Q: The target is the KOW domain-containing protein from Halalkalibacter: MSDVAEKPEINIQIDDRVEVTKGEYKGEKATVINVYNNTIAVNFDAITQQDGSNLRTVVKHDSYKKITG

The starting antibody Fv, numbered sequentially along each chain, is: VH: QVQLQESGPGLVAPSQSLSITCTVSGFSDTSLDDNWVRQPPGKGLEWLGMIFQSSSTNYNSALKSRLSISKDNSKSQVFLKMNSLHTDDTARYYCARGNHLGLAYWGQGTTLTVSS VL: DIVLTQSPASLSASVGETVTITCRASGNIGSYLAWYQQKQGKSPQLLVYYADNLADGVPSRFSGSGSGTQYSLKINSLQPEDFGSYYCQHLFNFLGTFGGGTKLEIK

Modelled complex:
Amino acid sequence: MSDVAEKPEINIQIDDRVEVTKGEYKGEKATVINVYNNTIAVNFDAITQQDGSNLRTVVKHDSYKKITG
Amino acid sequence: QVQLQESGPGLVAPSQSLSITCTVSGFSDTSLDDNWVRQPPGKGLEWLGMIFQSSSTNYNSALKSRLSISKDNSKSQVFLKMNSLHTDDTARYYCARGNHLGLAYWGQGTTLTVSS
Amino acid sequence: DIVLTQSPASLSASVGETVTITCRASGNIGSYLAWYQQKQGKSPQLLVYYADNLADGVPSRFSGSGSGTQYSLKINSLQPEDFGSYYCQHLFNFLGTFGGGTKLEIK
Repeated sequence: MSDVAEKPEINIQIDDRVEVTKGEYKGEKATVINVYNNTIAVNFDAITQQDGSNLRTVVKHDSYKKITG
Repeated sequence: QVQLQESGPGLVAPSQSLSITCTVSGFSDTSLDDNWVRQPPGKGLEWLGMIFQSSSTNYNSALKSRLSISKDNSKSQVFLKMNSLHTDDTARYYCARGNHLGLAYWGQGTTLTVSS
Repeated sequence: DIVLTQSPASLSASVGETVTITCRASGNIGSYLAWYQQKQGKSPQLLVYYADNLADGVPSRFSGSGSGTQYSLKINSLQPEDFGSYYCQHLFNFLGTFGGGTKLEIK
């Protein structure tokens, strides 16, 4: 049996911490709030919407990495 | 066989609160988001808010101060609460399931009449 | 908040005609736009998701197009069962909005 893990595009779960690696929000940190087939929904730590709440948006599975903090 | 079914009080007096329950069954996909939408008689659709699988919520900004969406996964139920009802809140209330691409599944809706 | 302006508000057309309904967003919504059909007394039904993808079971005479702030729903060869109301909708950044609707009447 191979012990090499498959690349983890969908090996992500709710409450995981991520950093965006591509696009407009590159470098921003967020918490996963849902997982879809092609994307995750995230809540950003530092970006806010017009109403003052934190921005929530989608990020493609090739555009983030898991982080510990 | 997937199903969404709304149930609510039908008739409520002004200034009181609304509670509507959406009972969800038959879905194997746990990633779908739950949404509430209403339609006043003879008028268009109005999005009220949503709840993510994480239980985080987003609300229509004009109604946010009066709305609360919650869920009970053990009962497969999603709840809408709206406070301080006005006669303008008379509408058919729908629950709907989908994601950011579109809402593929809709209940039949339940009618709320707000009248003294 | 991003407002969707849908036009026309009402439309009468004959069977066999081609009609187009438009939806203009007040800001870029990244093609996260859906179209719904609602027949009188019924729940809305998803027609198009992500701007130009037909939902399952929707006839190929329906098509969606657009990007950015401008979107359209086209119905070719209009059929009697196509009358009703049509709504555009987005959940861009998970803050949803519906357009005002278009009532399509068949002559």

A: All structures and outcomes here come from a structure prediction model, so real binding may differ.

Q: What do heavy-chain Ser31→Tyr, heavy-chain Asn58→Asp and light-chain Phe94→Gln do together?

A: They are predicted to destabilize the complex. Tyr31 rests against target Lys7 and Pro8, replacing a backbone hydrogen bond to target Asn34. Asp58 turns a hydrogen bond with target Arg56 into a salt bridge. In CDR-L3, Phe94 lies against target Tyr36, Ala41, Arg56, Thr57 and Val58, whereas polar Gln94 finds no lasting partner. That loss looks costly, but the three effects cannot be separated.

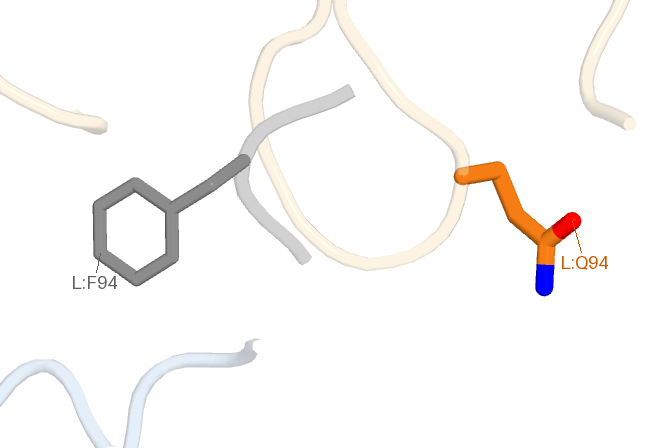
Light-chain Phe94→Gln, with the old binder overlaid on the new pose: old side chain gray, new orange, and no target residue (otherwise blue) near enough to draw. In every panel, a dashed line is a polar contact in that particular model; the text goes by what most predictions agree on, which may be fewer bonds.

Q: And light-chain Phe94→Arg alone?

A: Predicted stability falls. The pose shifts, and arginine only grazes target Tyr25, Gln49, Leu55 and Arg56. A flexible, charged side chain probably fits poorly on the partly hydrophobic patch that the ring covers.

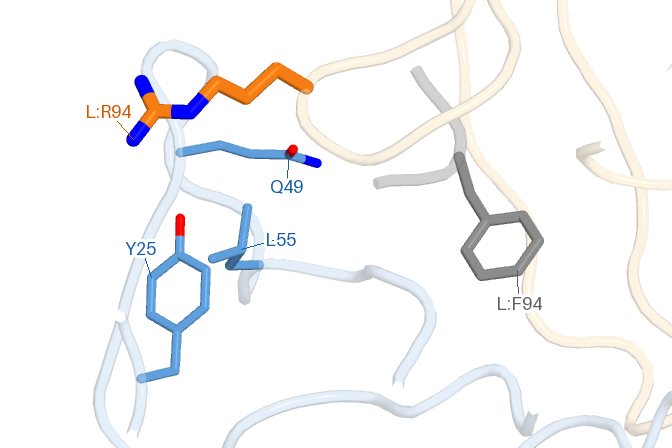
Light-chain Phe94→Arg near target Tyr25, Gln49 and Leu55, with the old binder overlaid on the new pose.

Q: What about heavy-chain Asn58→Asp alone?

A: This mutant is predicted to destabilize the complex. The CDR-H2 aspartate forms the salt bridge with target Arg56, but light-chain Phe94 loses touch with target Tyr36. The charge pair may not repay the cost of shedding water and disturbing nearby packing.

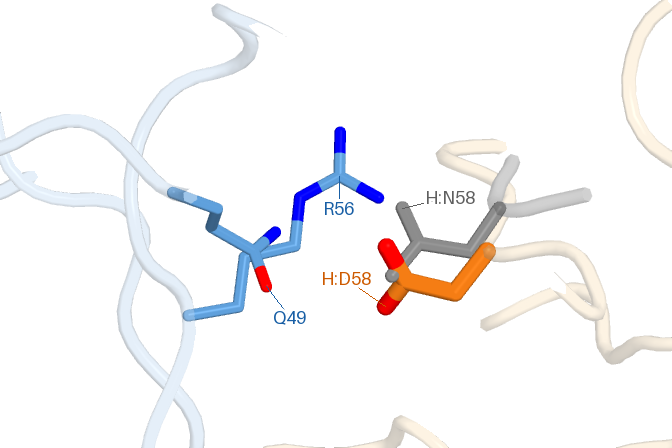
Heavy-chain Asn58→Asp with target Gln49 and Arg56.

Q: How do heavy-chain Gln53→His, heavy-chain Ser54→Trp and light-chain Phe94→Ile fare?

A: They are predicted to destabilize the complex severely. In the current lead, Gln53 touches target Ile14, Ser54 hydrogen-bonds to the backbone of target Ile33, and Phe94 covers its patch. The mutant has no reliable pose, so contacts cannot identify the cause.

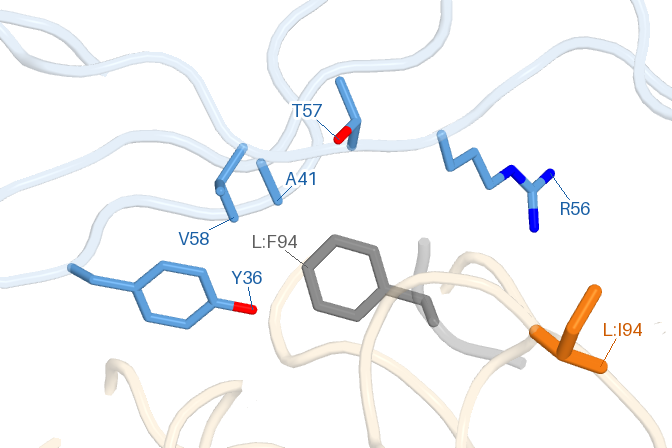
Light-chain Phe94→Ile, overlaid on the earlier design's pose, with target Tyr36, Ala41, Arg56, Thr57 and Val58.

Q: What happens with heavy-chain Ser31→Ile?

A: The complex is predicted to be less stable. This CDR-H1 residue loses its backbone hydrogen bond to target Asn34 and merely brushes the target from Asn34 to Asn37. The larger side chain may keep the loop from settling close.

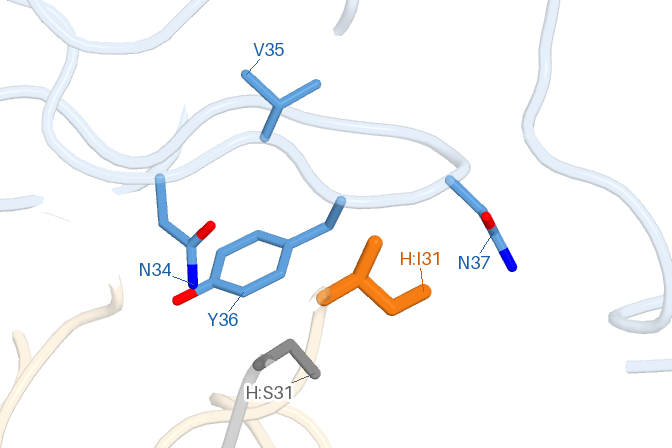
Heavy-chain Ser31→Ile beside target Asn34, Val35, Tyr36 and Asn37.

Q: And heavy-chain Phe52→Met?

A: Destabilization is predicted. Phenylalanine sits against target Ile33 and Arg56, methionine against target Ile33 and Ala41. Heavy-chain Ser54 also loses its backbone-to-backbone bond with target Ile33. A rigid ring may brace CDR-H2 better than a flexible chain.

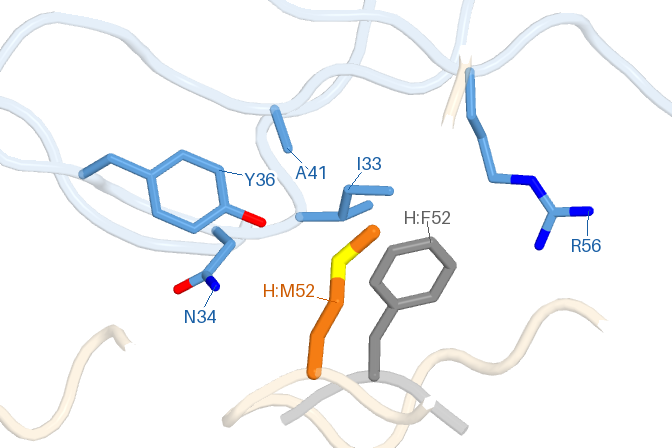
Heavy-chain Phe52→Met among target Ile33, Asn34, Tyr36, Ala41 and Arg56.

Q: What about heavy-chain Ser31→Ile, Asp33→Gln and Asn58→Ser together?

A: The prediction is a strongly destabilized complex, with no dependable pose. Besides the bonds made at positions 31 and 58, the mutations put at risk Asp33's hydrogen bonds to target Asn34 and Tyr36. Ile31 is unfavorable alone, but the other shares are unknown.

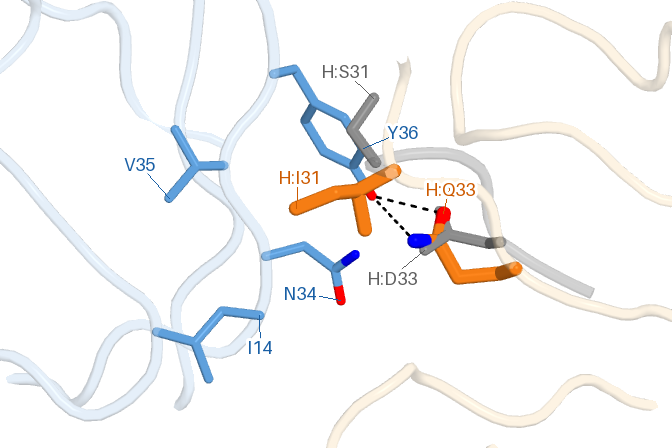
Heavy-chain Asp33→Gln and Ser31→Ile with target Ile14, Asn34, Val35 and Tyr36.

Q: What does light-chain Asn93→Asp do?

A: It is predicted to destabilize the complex. Asparagine leans on target Leu55 and hydrogen-bonds to target Thr57, while aspartate only skims target Arg56. Losing the amide's hydrogen-bond donor, or placing charge beside leucine, could explain this.

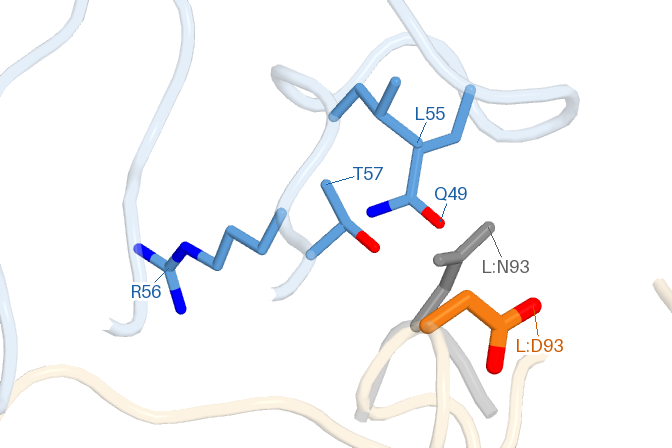
Light-chain Asn93→Asp with target Gln49, Leu55, Arg56 and Thr57.

Q: How about heavy-chain Ser54→Asp, heavy-chain Asn58→Phe and light-chain Leu95→Phe?

A: A large loss of stability is predicted. The original residues bond to target Ile33, bond to target Arg56 and graze target Gln49, respectively. Added charge or bulk might disrupt the fit, but without a trustworthy pose this is conjecture.

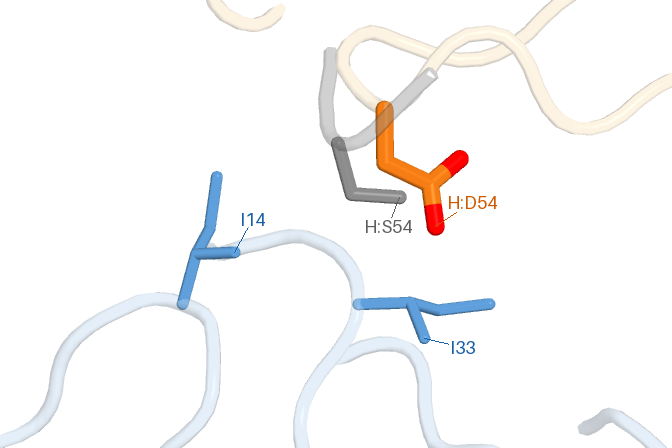
Heavy-chain Ser54→Asp near target Ile14 and Ile33.

Q: And heavy-chain Phe52→Gly, heavy-chain Asn99→Ile and light-chain Phe94→Trp?

A: Together they are predicted to destabilize the complex. The antibody sits differently: Gly52 holds no contact, Ile99 in CDR-H3 scarcely reaches the target Tyr36 that asparagine rests on, and Trp94 meets target Asp51 instead of phenylalanine's patch. No single mutation can be blamed.

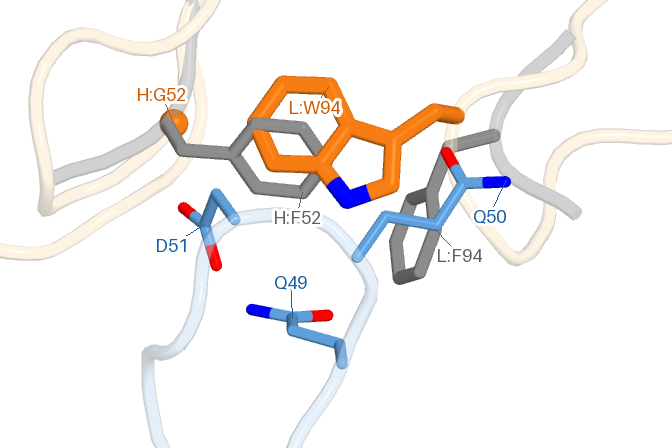
Light-chain Phe94→Trp and heavy-chain Phe52→Gly with target Gln49, Gln50 and Asp51, the old binder overlaid on the new pose.

Q: What about heavy-chain Thr57→Lys?

A: Predicted stability is essentially unchanged, and the mutation is not kept. Both residues hydrogen-bond to target Arg56 through their backbone, which probably explains the tolerance.

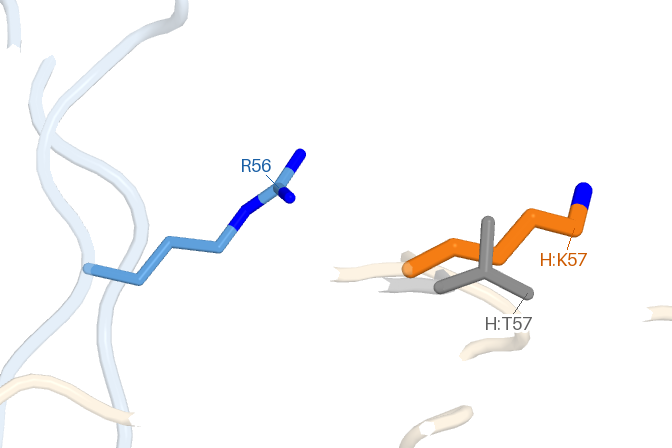
Heavy-chain Thr57→Lys beside target Arg56.

Q: And heavy-chain Asn58→Ser alone?

A: It is predicted to stabilize the complex, and this mutant becomes the current lead. Serine gives up the hydrogen bond to target Arg56 and hardly touches it, so contacts do not explain the gain. Given the aspartate result, leaving this arginine room may matter more than gripping it.

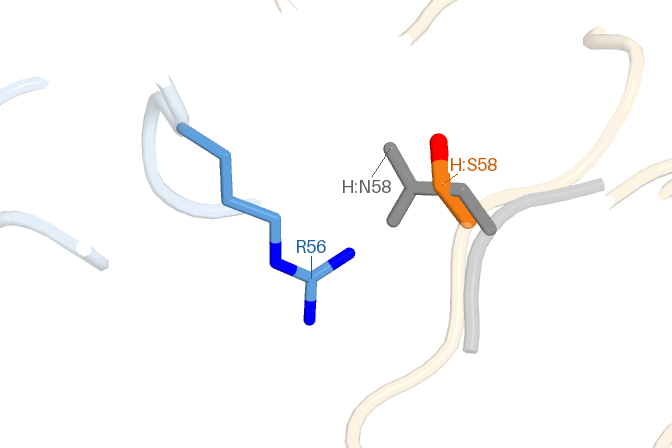
Heavy-chain Asn58→Ser beside target Arg56.

Q: What does heavy-chain Ser54→Thr do to that lead?

A: The complex is predicted to gain stability, so Thr54 joins Ser58 in the current lead. Serine's bonds to target Ile33 give way to packing against target Ile14, plausibly helped by the added methyl. Heavy-chain Gln53 gains a hydrogen bond to target Asn34, and heavy-chain His100 one to target Thr39, while heavy-chain Phe52 leaves target Ala41 and Arg56. The benefit may come from this wider resettling.

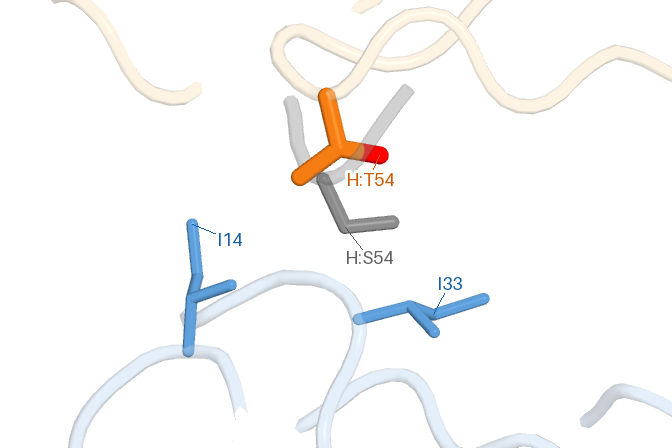
Heavy-chain Ser54→Thr with target Ile14 and Ile33.

Q: How does heavy-chain Ser56→Lys fare?

A: It is predicted to leave stability about the same, and the current lead stands. A hydrogen bond to target Arg56 is exchanged for packing on target Ile33, apparently an even trade.

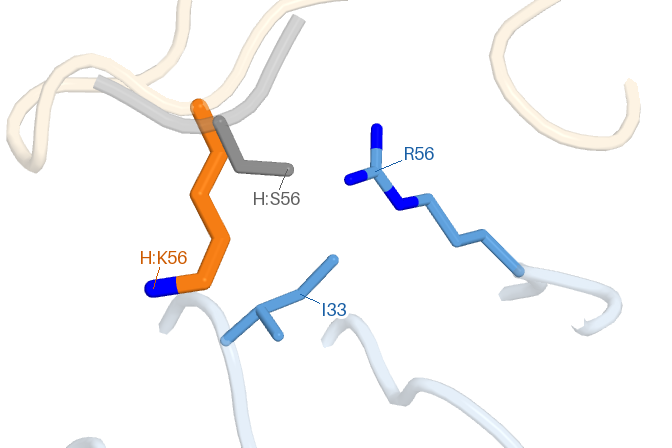
Heavy-chain Ser56→Lys with target Ile33 and Arg56.

Q: And heavy-chain Ser56→Lys with light-chain Ser31→Asp and Asn93→Gln?

A: This combination is predicted to stabilize the complex, and all three mutations are kept. Lys56 again lies against target Ile33, and light-chain position 31 has no stable contact before or after. The longer Gln93 stays on target Leu55, swaps the hydrogen bond with target Thr57 for packing, and bonds to target Tyr25. Since Lys56 alone is neutral, Gln93 is a plausible contributor, though its effect is not isolated.

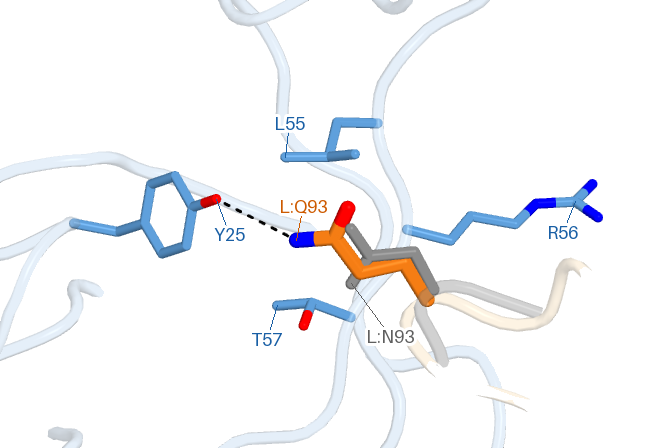
Light-chain Asn93→Gln with target Tyr25, Leu55, Arg56 and Thr57.

Q: Which design is best overall?

A: The one with heavy-chain Ser54→Thr, Ser56→Lys and Asn58→Ser plus light-chain Ser31→Asp and Asn93→Gln. It is predicted to form a far more stable complex than the starting antibody, with a confidently modelled interface.

Its sequence is: VH: QVQLQESGPGLVAPSQSLSITCTVSGFSDTSLDDNWVRQPPGKGLEWLGMIFQTSKTSYNSALKSRLSISKDNSKSQVFLKMNSLHTDDTARYYCARGNHLGLAYWGQGTTLTVSS VL: DIVLTQSPASLSASVGETVTITCRASGNIGDYLAWYQQKQGKSPQLLVYYADNLADGVPSRFSGSGSGTQYSLKINSLQPEDFGSYYCQHLFQFLGTFGGGTKLEIK

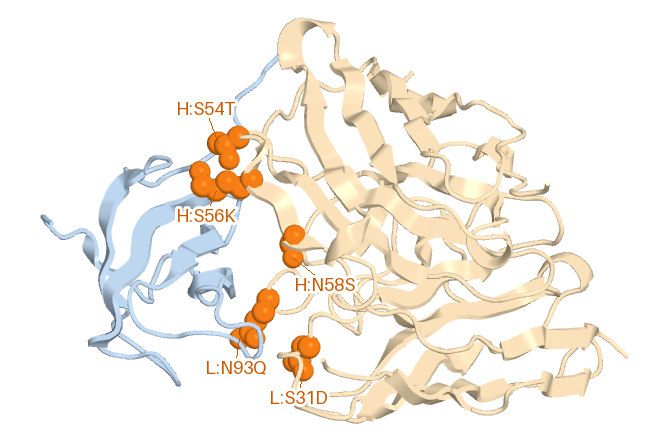
The final complex, with the target pale blue, the binder pale orange and side chains that differ from the start as orange spheres.

Q: What does this target want from a binder?

A: The predictions favor phenylalanine at light-chain 94, covering target Tyr36, Ala41 and Arg56 through Val58, and at heavy-chain 52, against target Ile33. They favor keeping heavy-chain Ser31 and Asp33 as polar partners around target Asn34 and Tyr36, a small threonine at heavy-chain 54 against target Ile14, serine at heavy-chain 58, and a neutral amide at light-chain 93 beside target Leu55.

Heavy-chain Asn99 and His100 and light-chain Tyr32 add packing around target Tyr36 and Val58, and heavy-chain Lys64 pairs with target Asp51, though none is varied alone. Heavy-chain 56 and 57 tolerate lysine. The predictions argue against replacing either phenylalanine, adding bulk at heavy-chain 31, or placing aspartate at heavy-chain 58 or light-chain 93, however inviting the positive charge of target Arg56 looks.